# A nanobody against a Paenibacillus DUF6908 protein

The surface covered by this nanobody combined a helical face rich in aromatic side chains with neighbouring strands and loops bearing tyrosines and aspartates. It belonged to the target, a DUF6908 domain-containing protein from Paenibacillus. Every structure and every effect on binding described here was predicted by computation, not measured.

Target sequence: MDGKTRYDRINELLGGNLRNMFVEGGHTKLVSKPYMDLSIEVIGPNVISLTHYYELNGDLVPDPDMEVIIHLEEETAEALSYQDTYVYRRVDDDGKVDERAKRELNYFLGVWLNNLKEQGFTYENRVL

Starting nanobody: QVQLQESGGGLVMTGGSLRLSCAVSGRTDDLNAMAWFRQAPGKEREFVSGMNLIIDTTYSADSVKDRFTISRDKTKNTVYLQMNSLKPEDTAVYYCAADDGKPFGGIPLPSNYNYWGQGTQVTVSS

Computed backbone of the complex, before any changes:
């Protein structure tokens, strides 16, 4: 999955509102039972987070949490980081691109976006 | 379709070691995660150790993280659980599980796995 397709899939999850989300600053929560809830949040200039939450003993646990940079003019999306309860991985390591991490995390993001589509996550199922 | 076959269980003394194997057959290219779970009599199935097959990272429950190691041999389509410093509390049926539809999320949750092996008994005696 290339950067343009990743962008298009994220925008589709947001009902075409990805650009507006950066203007207004926002958060969108999508629900598709029995799958974990998906949160999409603006966390910085042109940066969003995609996060699944599950409940463990009454606590919400983020697993995974990915930071994604959105190139609005090119209409592309690229992974910046991956985090869960056990590991943290970044594409940028002290100002130097880790090419293995870049390849692997963008591949994972592509798999995840495909799974979200197949699992029925849609903007119509957002929590208002 | 994916089929999982566990082996390597048995009787071992406290402080001993075992290596469990999970042979994976069928459509192995589609797998995103694998994990080991265990169930002792009268208890719920619990997470032991798991692996993200996409980014090649491993996870272990706190109770075993210093003693158990999950690994994979891609050439043999086999996942292993190396169990060291075994205790009587480790006595259980050990299950291999696999997921082909989800990237990650809830590695410790049995409900996230759609393929399961039949289990192999591990008994740790004093």
């Amino acid at each position: 999955m290339d950067g343009k397709t990743r962008y298009d899939r994220i925008n589709e999850l947001l009902g075409g509102n990805l650009r507006n989300m950066f203007v207004e600053g926002g958060h969108t929560k999508l629900v598709s039972k029995p799958y974990m809830d998906l949160s999409i949040e603006v966390i910085g200039p042109n940066v969003i987070s995609l996060t699944h939450y599950y409940e463990l003993n009454g606590d919400l646990v983020p697993d995974p949490d990915m930071e994604v940079i959105i190139h609005l003019e090119e209409e592309t999306a690229e992974a910046l980081s991956y985090q869960d309860t056990y590991v943290y991985r970044r594409v940028d390591d002290d100002g130097k691109v880790d090419e293995r991490a870049k390849r692997e995390l963008n591949y994972f993001l592509g798999v995840w976006l495909n799974n979200l589509k197949e699992q029925g996550f849609t903007y119509e199922n957002r929590v208002l | 379709q994916v089929q999982l076959q566990e082996s390597g269980g048995g009787l071992v003394m406290t402080g001993g070691s075992l290596r469990l194997s999970c042979a994976v057959s069928g459509r192995t290219d589609d797998l995103n995660a694998m994990a080991w779970f265990r169930q002792a009599p009268g208890k719920e199935r619990e997470f032991v150790s798991g692996m993200n097959l996409i980014i090649d990272t491993t996870y272990s429950a706190d109770s075993v993280k210093d003693r158990f190691t999950i690994s994979r041999d891609k050439t043999k389509n086999t996942v292993y659980l190396q169990m060291n410093s075994l205790k009587p509390e480790d006595t259980a049926v050990y299950y291999c599980a696999a997921d082909d539809g989800k990237p990650f999320g809830g590695i410790p949750l049995p409900s996230n796995y759609n393929y399961w092996g039949q289990g192999t008994q591990v008994t740790v005696s004093s």

Numbering runs sequentially along each chain rather than following an antibody scheme.

In the starting binder's CDR2 loop, Ile54 lay against the target's helix at Tyr107, Phe108 and Val111, while Ile55 and Thr57 met target Tyr82 and Val87. From CDR3, Phe104 reached target Phe108, and Leu109 covered target Tyr54. Each variant was built on, and compared with, the best design so far, called the template.

## 1. Position 59

Mutating binder tyrosine 59 to glycine gave a variant that ranked higher and became the template. The tyrosine had hydrogen-bonded to target Asp84 and rested against Tyr86, which glycine only grazed. In exchange, binder Phe47 settled on target Tyr86, binder Asn52 hydrogen-bonded to target Tyr82, and binder Phe104 reached target Trp112. Removing the ring probably let the surrounding surfaces fit together better.

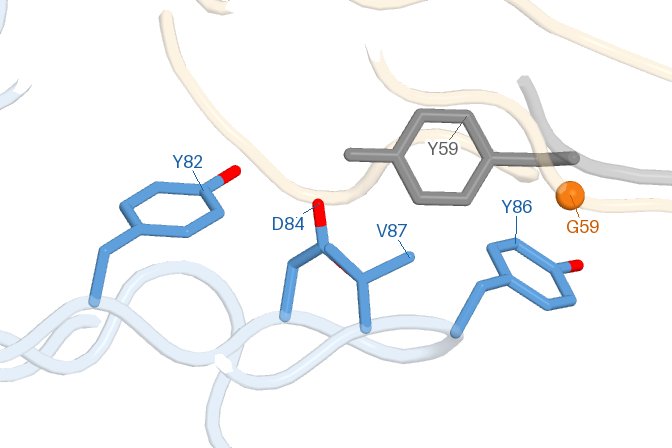
Tyrosine 59 (gray, old) to glycine (orange, new), with target Tyr82, Asp84, Tyr86 and Val87 in blue. Throughout, dashed lines are the polar contacts of just the one model drawn; the description keeps to bonds found in a majority of the models.

## 2. Position 105

Changing glycine 105 to arginine sent the design far lower in rank. The glycine had sat lightly against target Met36, Asp63 and Pro64, and the variant could not be placed reliably on the target. There was probably too little room for a long side chain.

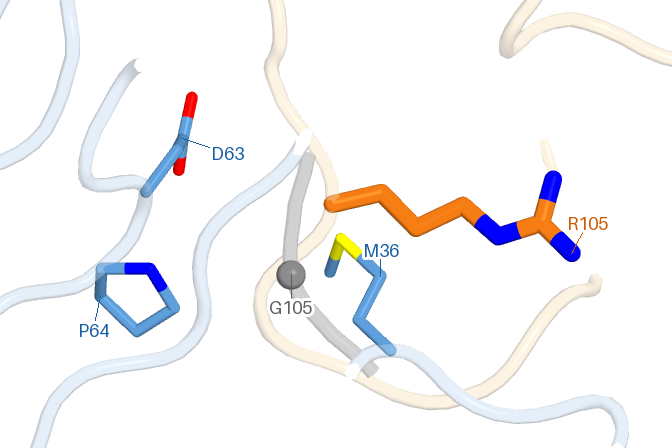
Glycine 105 to arginine, with target Met36, Asp63 and Pro64.

## 3. Position 104

With phenylalanine 104 mutated to tyrosine, the binder ranked lower. Phenylalanine had nestled among target Pro64, Phe108, Val111 and Trp112, whereas tyrosine lay against Pro34 and Tyr35. Binder Pro103 also lost target Tyr35, and binder Ile107 lost target Asp84. The hydrophobic pocket apparently did not accommodate the added hydroxyl.

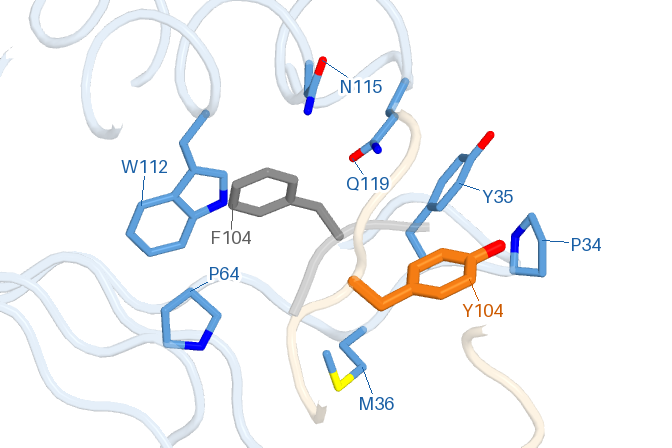
Phenylalanine 104 to tyrosine, with target residues including Pro34, Tyr35, Pro64 and Trp112.

## 4. Positions 56 and 103

Aspartate 56 to asparagine, together with proline 103 to glutamine, ranked higher, and both mutations entered the template. Binder Asn56 brushed target Glu104, where aspartate had made no stable contact. Binder Gln103 kept proline's contact with target Tyr35, added packing against Met36 and hydrogen-bonded to that residue's backbone.

Elsewhere, the backbone of binder Lys102 bonded to target Gln119 and binder Phe104 met target Asn115, although binder Ile54 lost target Val111. Glutamine's reach and the removal of a negative charge near a glutamate were both plausible benefits, but neither mutation was tested alone.

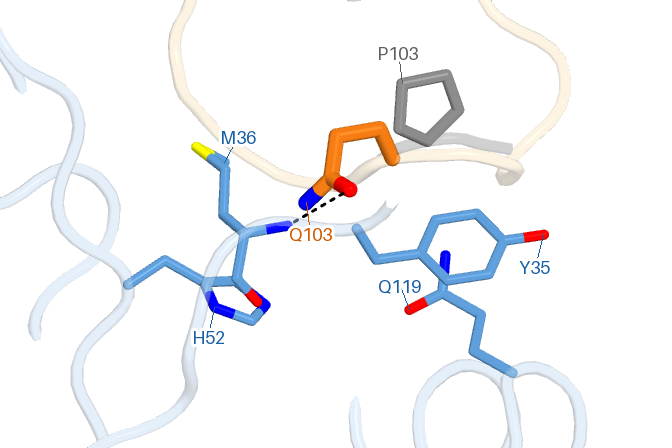
Proline 103 to glutamine, with target Tyr35, Met36, His52 and Gln119.

## 5. Position 109

The variant taking leucine 109 to glycine ranked far lower. Leucine had covered target Tyr54, and without it no dependable binding arrangement emerged. Lost hydrophobic contact, a floppier loop, or both could have been responsible.

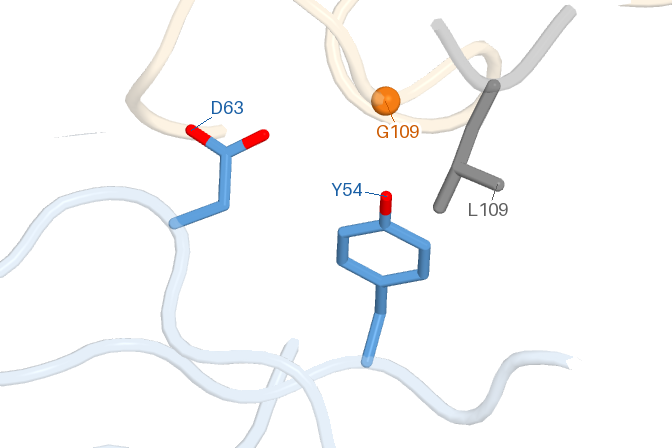
Leucine 109 to glycine, with target Tyr54 and Asp63.

## 6. Position 105

Glycine 105 to alanine lowered the ranking. Alanine still skimmed target Asp63, but the neighbouring binder Gly106 lost its backbone hydrogen bonds to that residue. Taken with the arginine result, this suggested that even a methyl group disturbed the loop's close approach.

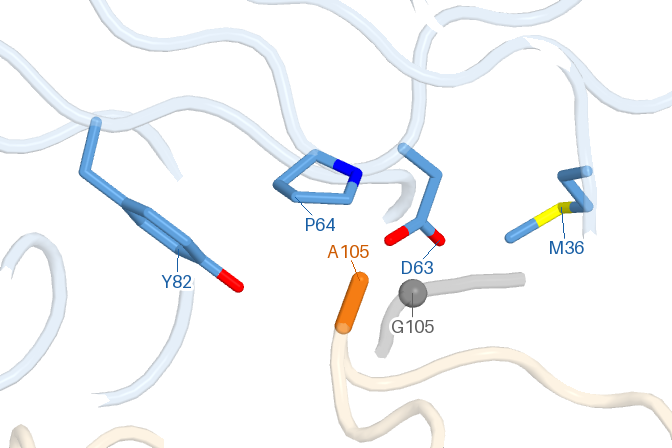
Glycine 105 to alanine, with target Met36, Asp63, Pro64 and Tyr82.

## 7. Positions 104 and 106

Combining phenylalanine 104 to arginine with glycine 106 to serine put the variant far lower. In the template, the phenylalanine had filled the pocket of target Phe108, Val111, Trp112 and Asn115, and the glycine's backbone had bonded to target Asp63. The variant had no convincing placement. A charge in a hydrophobic pocket and a side chain in a tight loop could each have contributed.

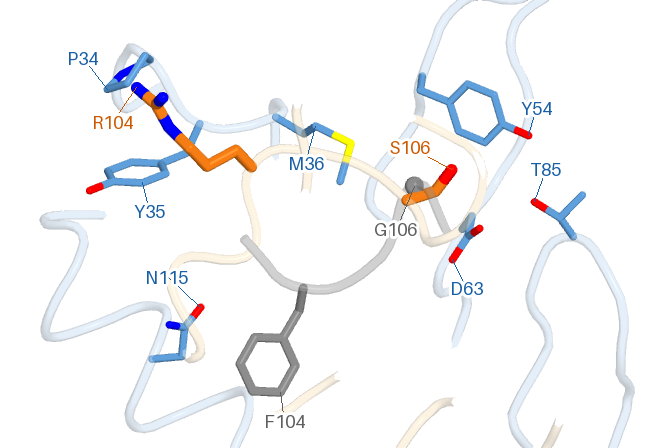
Phenylalanine 104 to arginine and glycine 106 to serine, overlaid on the template's pose, with target residues including Tyr35, Met36, Asp63 and Asn115.

## 8. Positions 52 and 108

Asparagine 52 to tyrosine, paired with proline 108 to tyrosine, ranked far lower. The asparagine had hydrogen-bonded to target Tyr82, and the proline had lain against target Tyr54 and Thr85. The new complex was too uncertain to interpret, though either bulky ring might have crowded the interface.

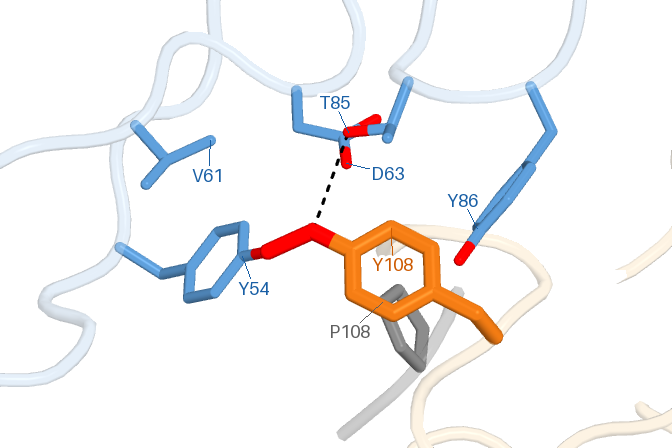
Proline 108 to tyrosine, with target Tyr54, Val61, Asp63, Thr85 and Tyr86.

## 9. Positions 104 and 108

When phenylalanine 104 to leucine accompanied proline 108 to leucine, the design ranked far lower. Binder Leu104 gave up the pocket and only grazed target His52 and Gln119. Binder Leu108 met target Asp63 and Tyr86 instead of Tyr54 and Thr85. The hydrogen bonds from binder Asn52 to target Tyr82 and from binder Gly106 to target Asp63 disappeared. Hydrophobic character alone seemed insufficient, although the cost could not be assigned to either mutation.

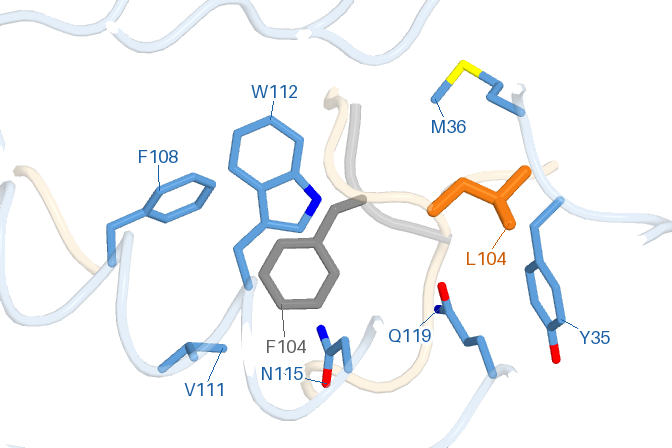
Phenylalanine 104 to leucine, with target residues including Phe108, Val111, Trp112 and Gln119.

## 10. Position 106

Mutating glycine 106 to glutamine left the binder ranked lower. Like glycine, glutamine hydrogen-bonded to the backbone of target Asp63, and it added contact with target Tyr54. However, binder Ile107 lost its backbone bond to target Asp63 and its packing against Asp84 and Tyr86. The added side chain appeared to gain contact at its neighbour's expense.

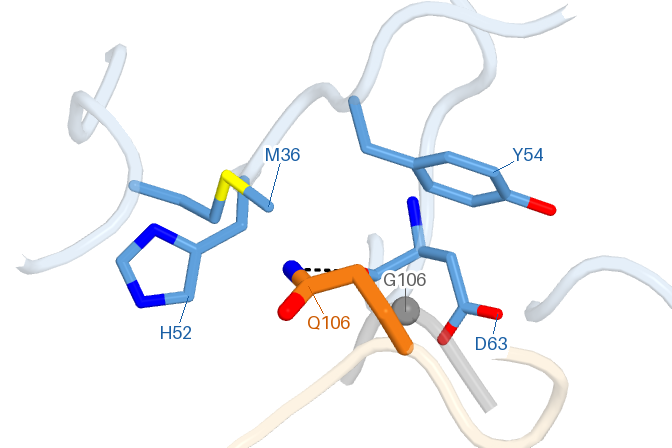
Glycine 106 to glutamine, with target Met36, His52, Tyr54 and Asp63.

## 11. Position 59

Glycine 59 to histidine ranked far lower than the template. Glycine had made only glancing contact with target Tyr86, yet with histidine no trustworthy complex was predicted. This fitted the idea that a ring here obstructed the fit.

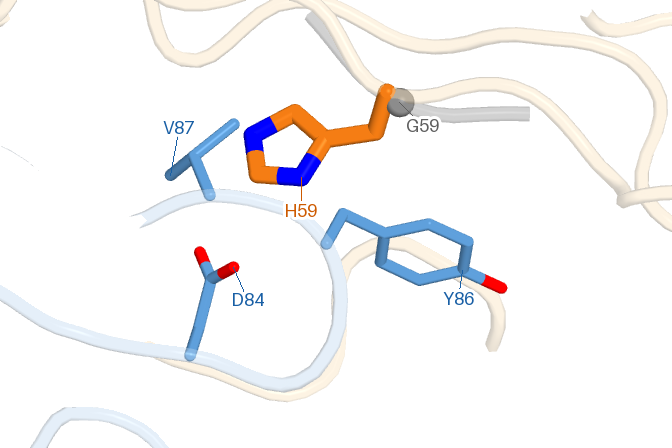
Glycine 59 to histidine, with target Asp84, Tyr86 and Val87.

## 12. Position 54

Changing isoleucine 54 to alanine produced a far lower ranking. Isoleucine had pressed against target Tyr107 and Phe108, while alanine scarcely reached those rings or target Glu104. This aromatic stretch of helix seemed to need a sizeable hydrophobic partner.

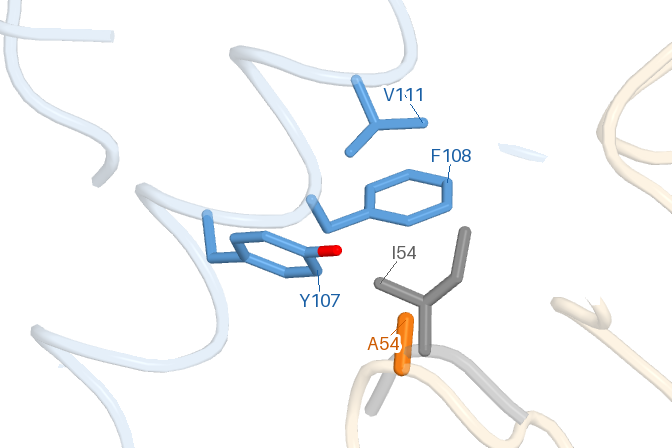
Isoleucine 54 to alanine, with target Tyr107, Phe108 and Val111.

## 13. Position 102

With lysine 102 mutated to glutamine, the variant ranked higher and became the template. Both residues hydrogen-bonded to target Gln119 through their backbone, and the only gain was binder Ile107 packing against target Asp63. The contacts did not clearly explain the improvement.

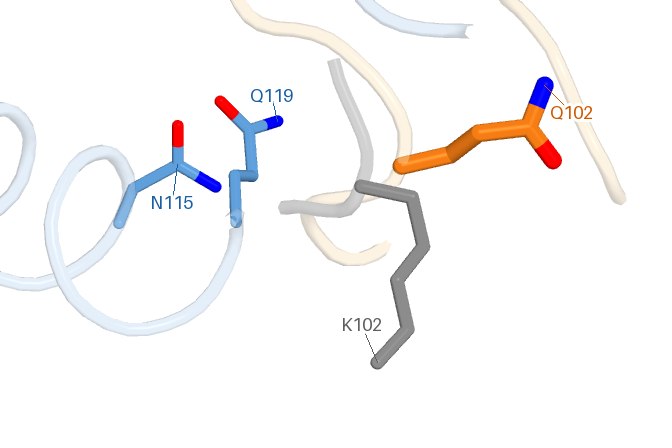
Lysine 102 to glutamine, with target Asn115 and Gln119.

## 14. Position 59

Returning glycine 59 to tyrosine ranked far lower. Tyrosine recovered its hydrogen bond to target Asp84 and lay against Asp84, Tyr86 and Val87, while binder Asn56 gained a bond to target Glu104. But binder Phe47, Asn52 and Phe104 lost target Tyr86, Tyr82 and Asn115, respectively. As the first variant had suggested, a residue could look well connected while spoiling the fit around it.

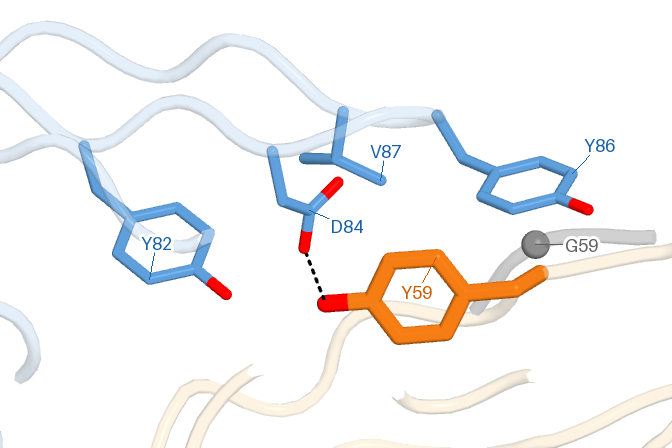
Glycine 59 to tyrosine, with target Tyr82, Asp84, Tyr86 and Val87.

## 15. Position 104

Phenylalanine 104 to valine moved the design lower. Valine retained target Phe108, Trp112 and Asn115 but missed Val111. Binder Gln103 gained a hydrogen bond to target His52, yet binder Asn52 lost its bond to target Tyr82, and binder Ile107 no longer packed against target Asp63 and Asp84. The smaller side chain probably underfilled the pocket and shifted the loop.

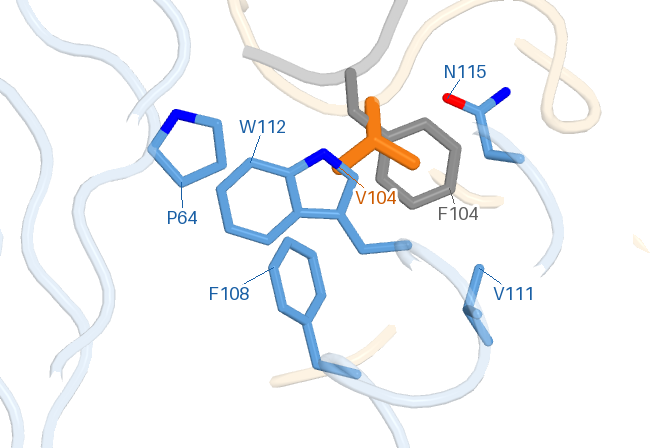
Phenylalanine 104 to valine, with target Pro64, Phe108, Val111, Trp112 and Asn115.

## 16. Position 101

The variant carrying glycine 101 to leucine ranked lower. Glycine's backbone hydrogen bond to target Asn115 gave way to a faint contact with Gln119, and binder Ile55 lost its backbone bond to target Arg89. Leucine may have disfavoured a backbone shape that glycine allowed.

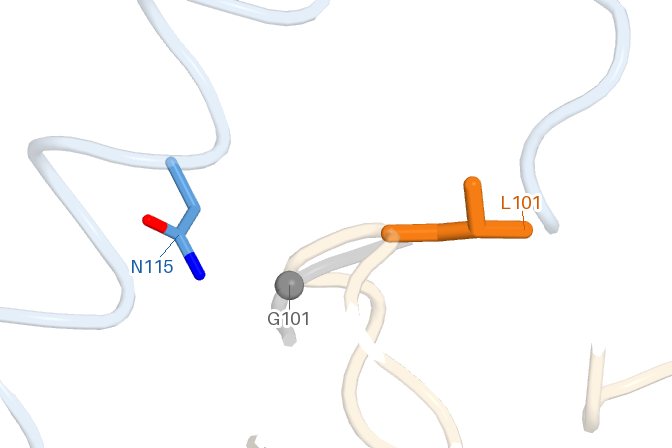
Glycine 101 to leucine, with target Asn115.

## 17. Positions 57 and 104

Threonine 57 to serine plus phenylalanine 104 to valine ranked far lower. Serine kept threonine's contact with target Val87, and valine again missed target Val111. Binder Gln103 again bonded to target His52, while packing was lost between binder Ile107 and target Asp63 and Asp84, and between binder Ile55 and target Glu104. Because valine alone had cost less on the same template, threonine's methyl group probably mattered, at least in this combination.

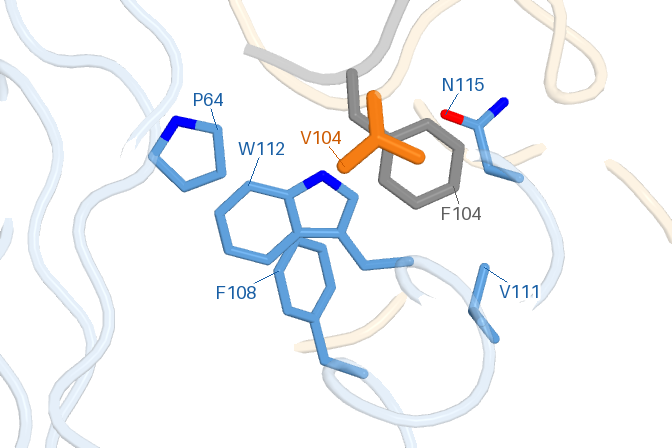
Phenylalanine 104 to valine in the double variant, with target Pro64, Phe108, Val111, Trp112 and Asn115.

## The final design and what the target wanted

The best design was variant 13, which carried tyrosine 59 to glycine, aspartate 56 to asparagine, proline 103 to glutamine and lysine 102 to glutamine. It ranked far higher than the starting nanobody, and its interface was predicted with moderate confidence.

Final nanobody: QVQLQESGGGLVMTGGSLRLSCAVSGRTDDLNAMAWFRQAPGKEREFVSGMNLIINTTGSADSVKDRFTISRDKTKNTVYLQMNSLKPEDTAVYYCAADDGQQFGGIPLPSNYNYWGQGTQVTVSS

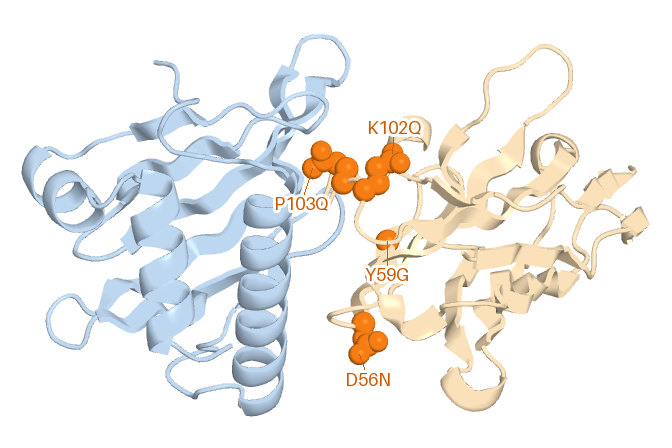
The whole final complex, with the target pale blue, the binder pale orange and side chains that differ from the start as orange spheres.

The predictions favored well-fitted hydrophobic side chains against the target's aromatic residues. Binder Phe104 filled the pocket at target Phe108, Val111 and Trp112, and no variant replacing it did as well. Binder Ile54 covered target Tyr107 and Phe108, while binder Pro108 and Leu109 covered target Tyr54. Binder Ile55 and Ile107 also packed broadly, but were never mutated.

Around these anchors, the predictions favored hydrogen bonds involving backbone atoms: binder Gly101, Gln102, Gln103 and Gly106 bonded to target Asn115, Gln119, Met36 and Asp63, respectively. Glycine at binder position 59 accompanied the contacts of binder Phe47 and Asn52 with target Tyr86 and Tyr82.

On this computed evidence, the binder changes to avoid were a ring at position 59, side chains on glycines 101, 105 and 106, a polar group at 104, and smaller residues at 54, 104 or 109.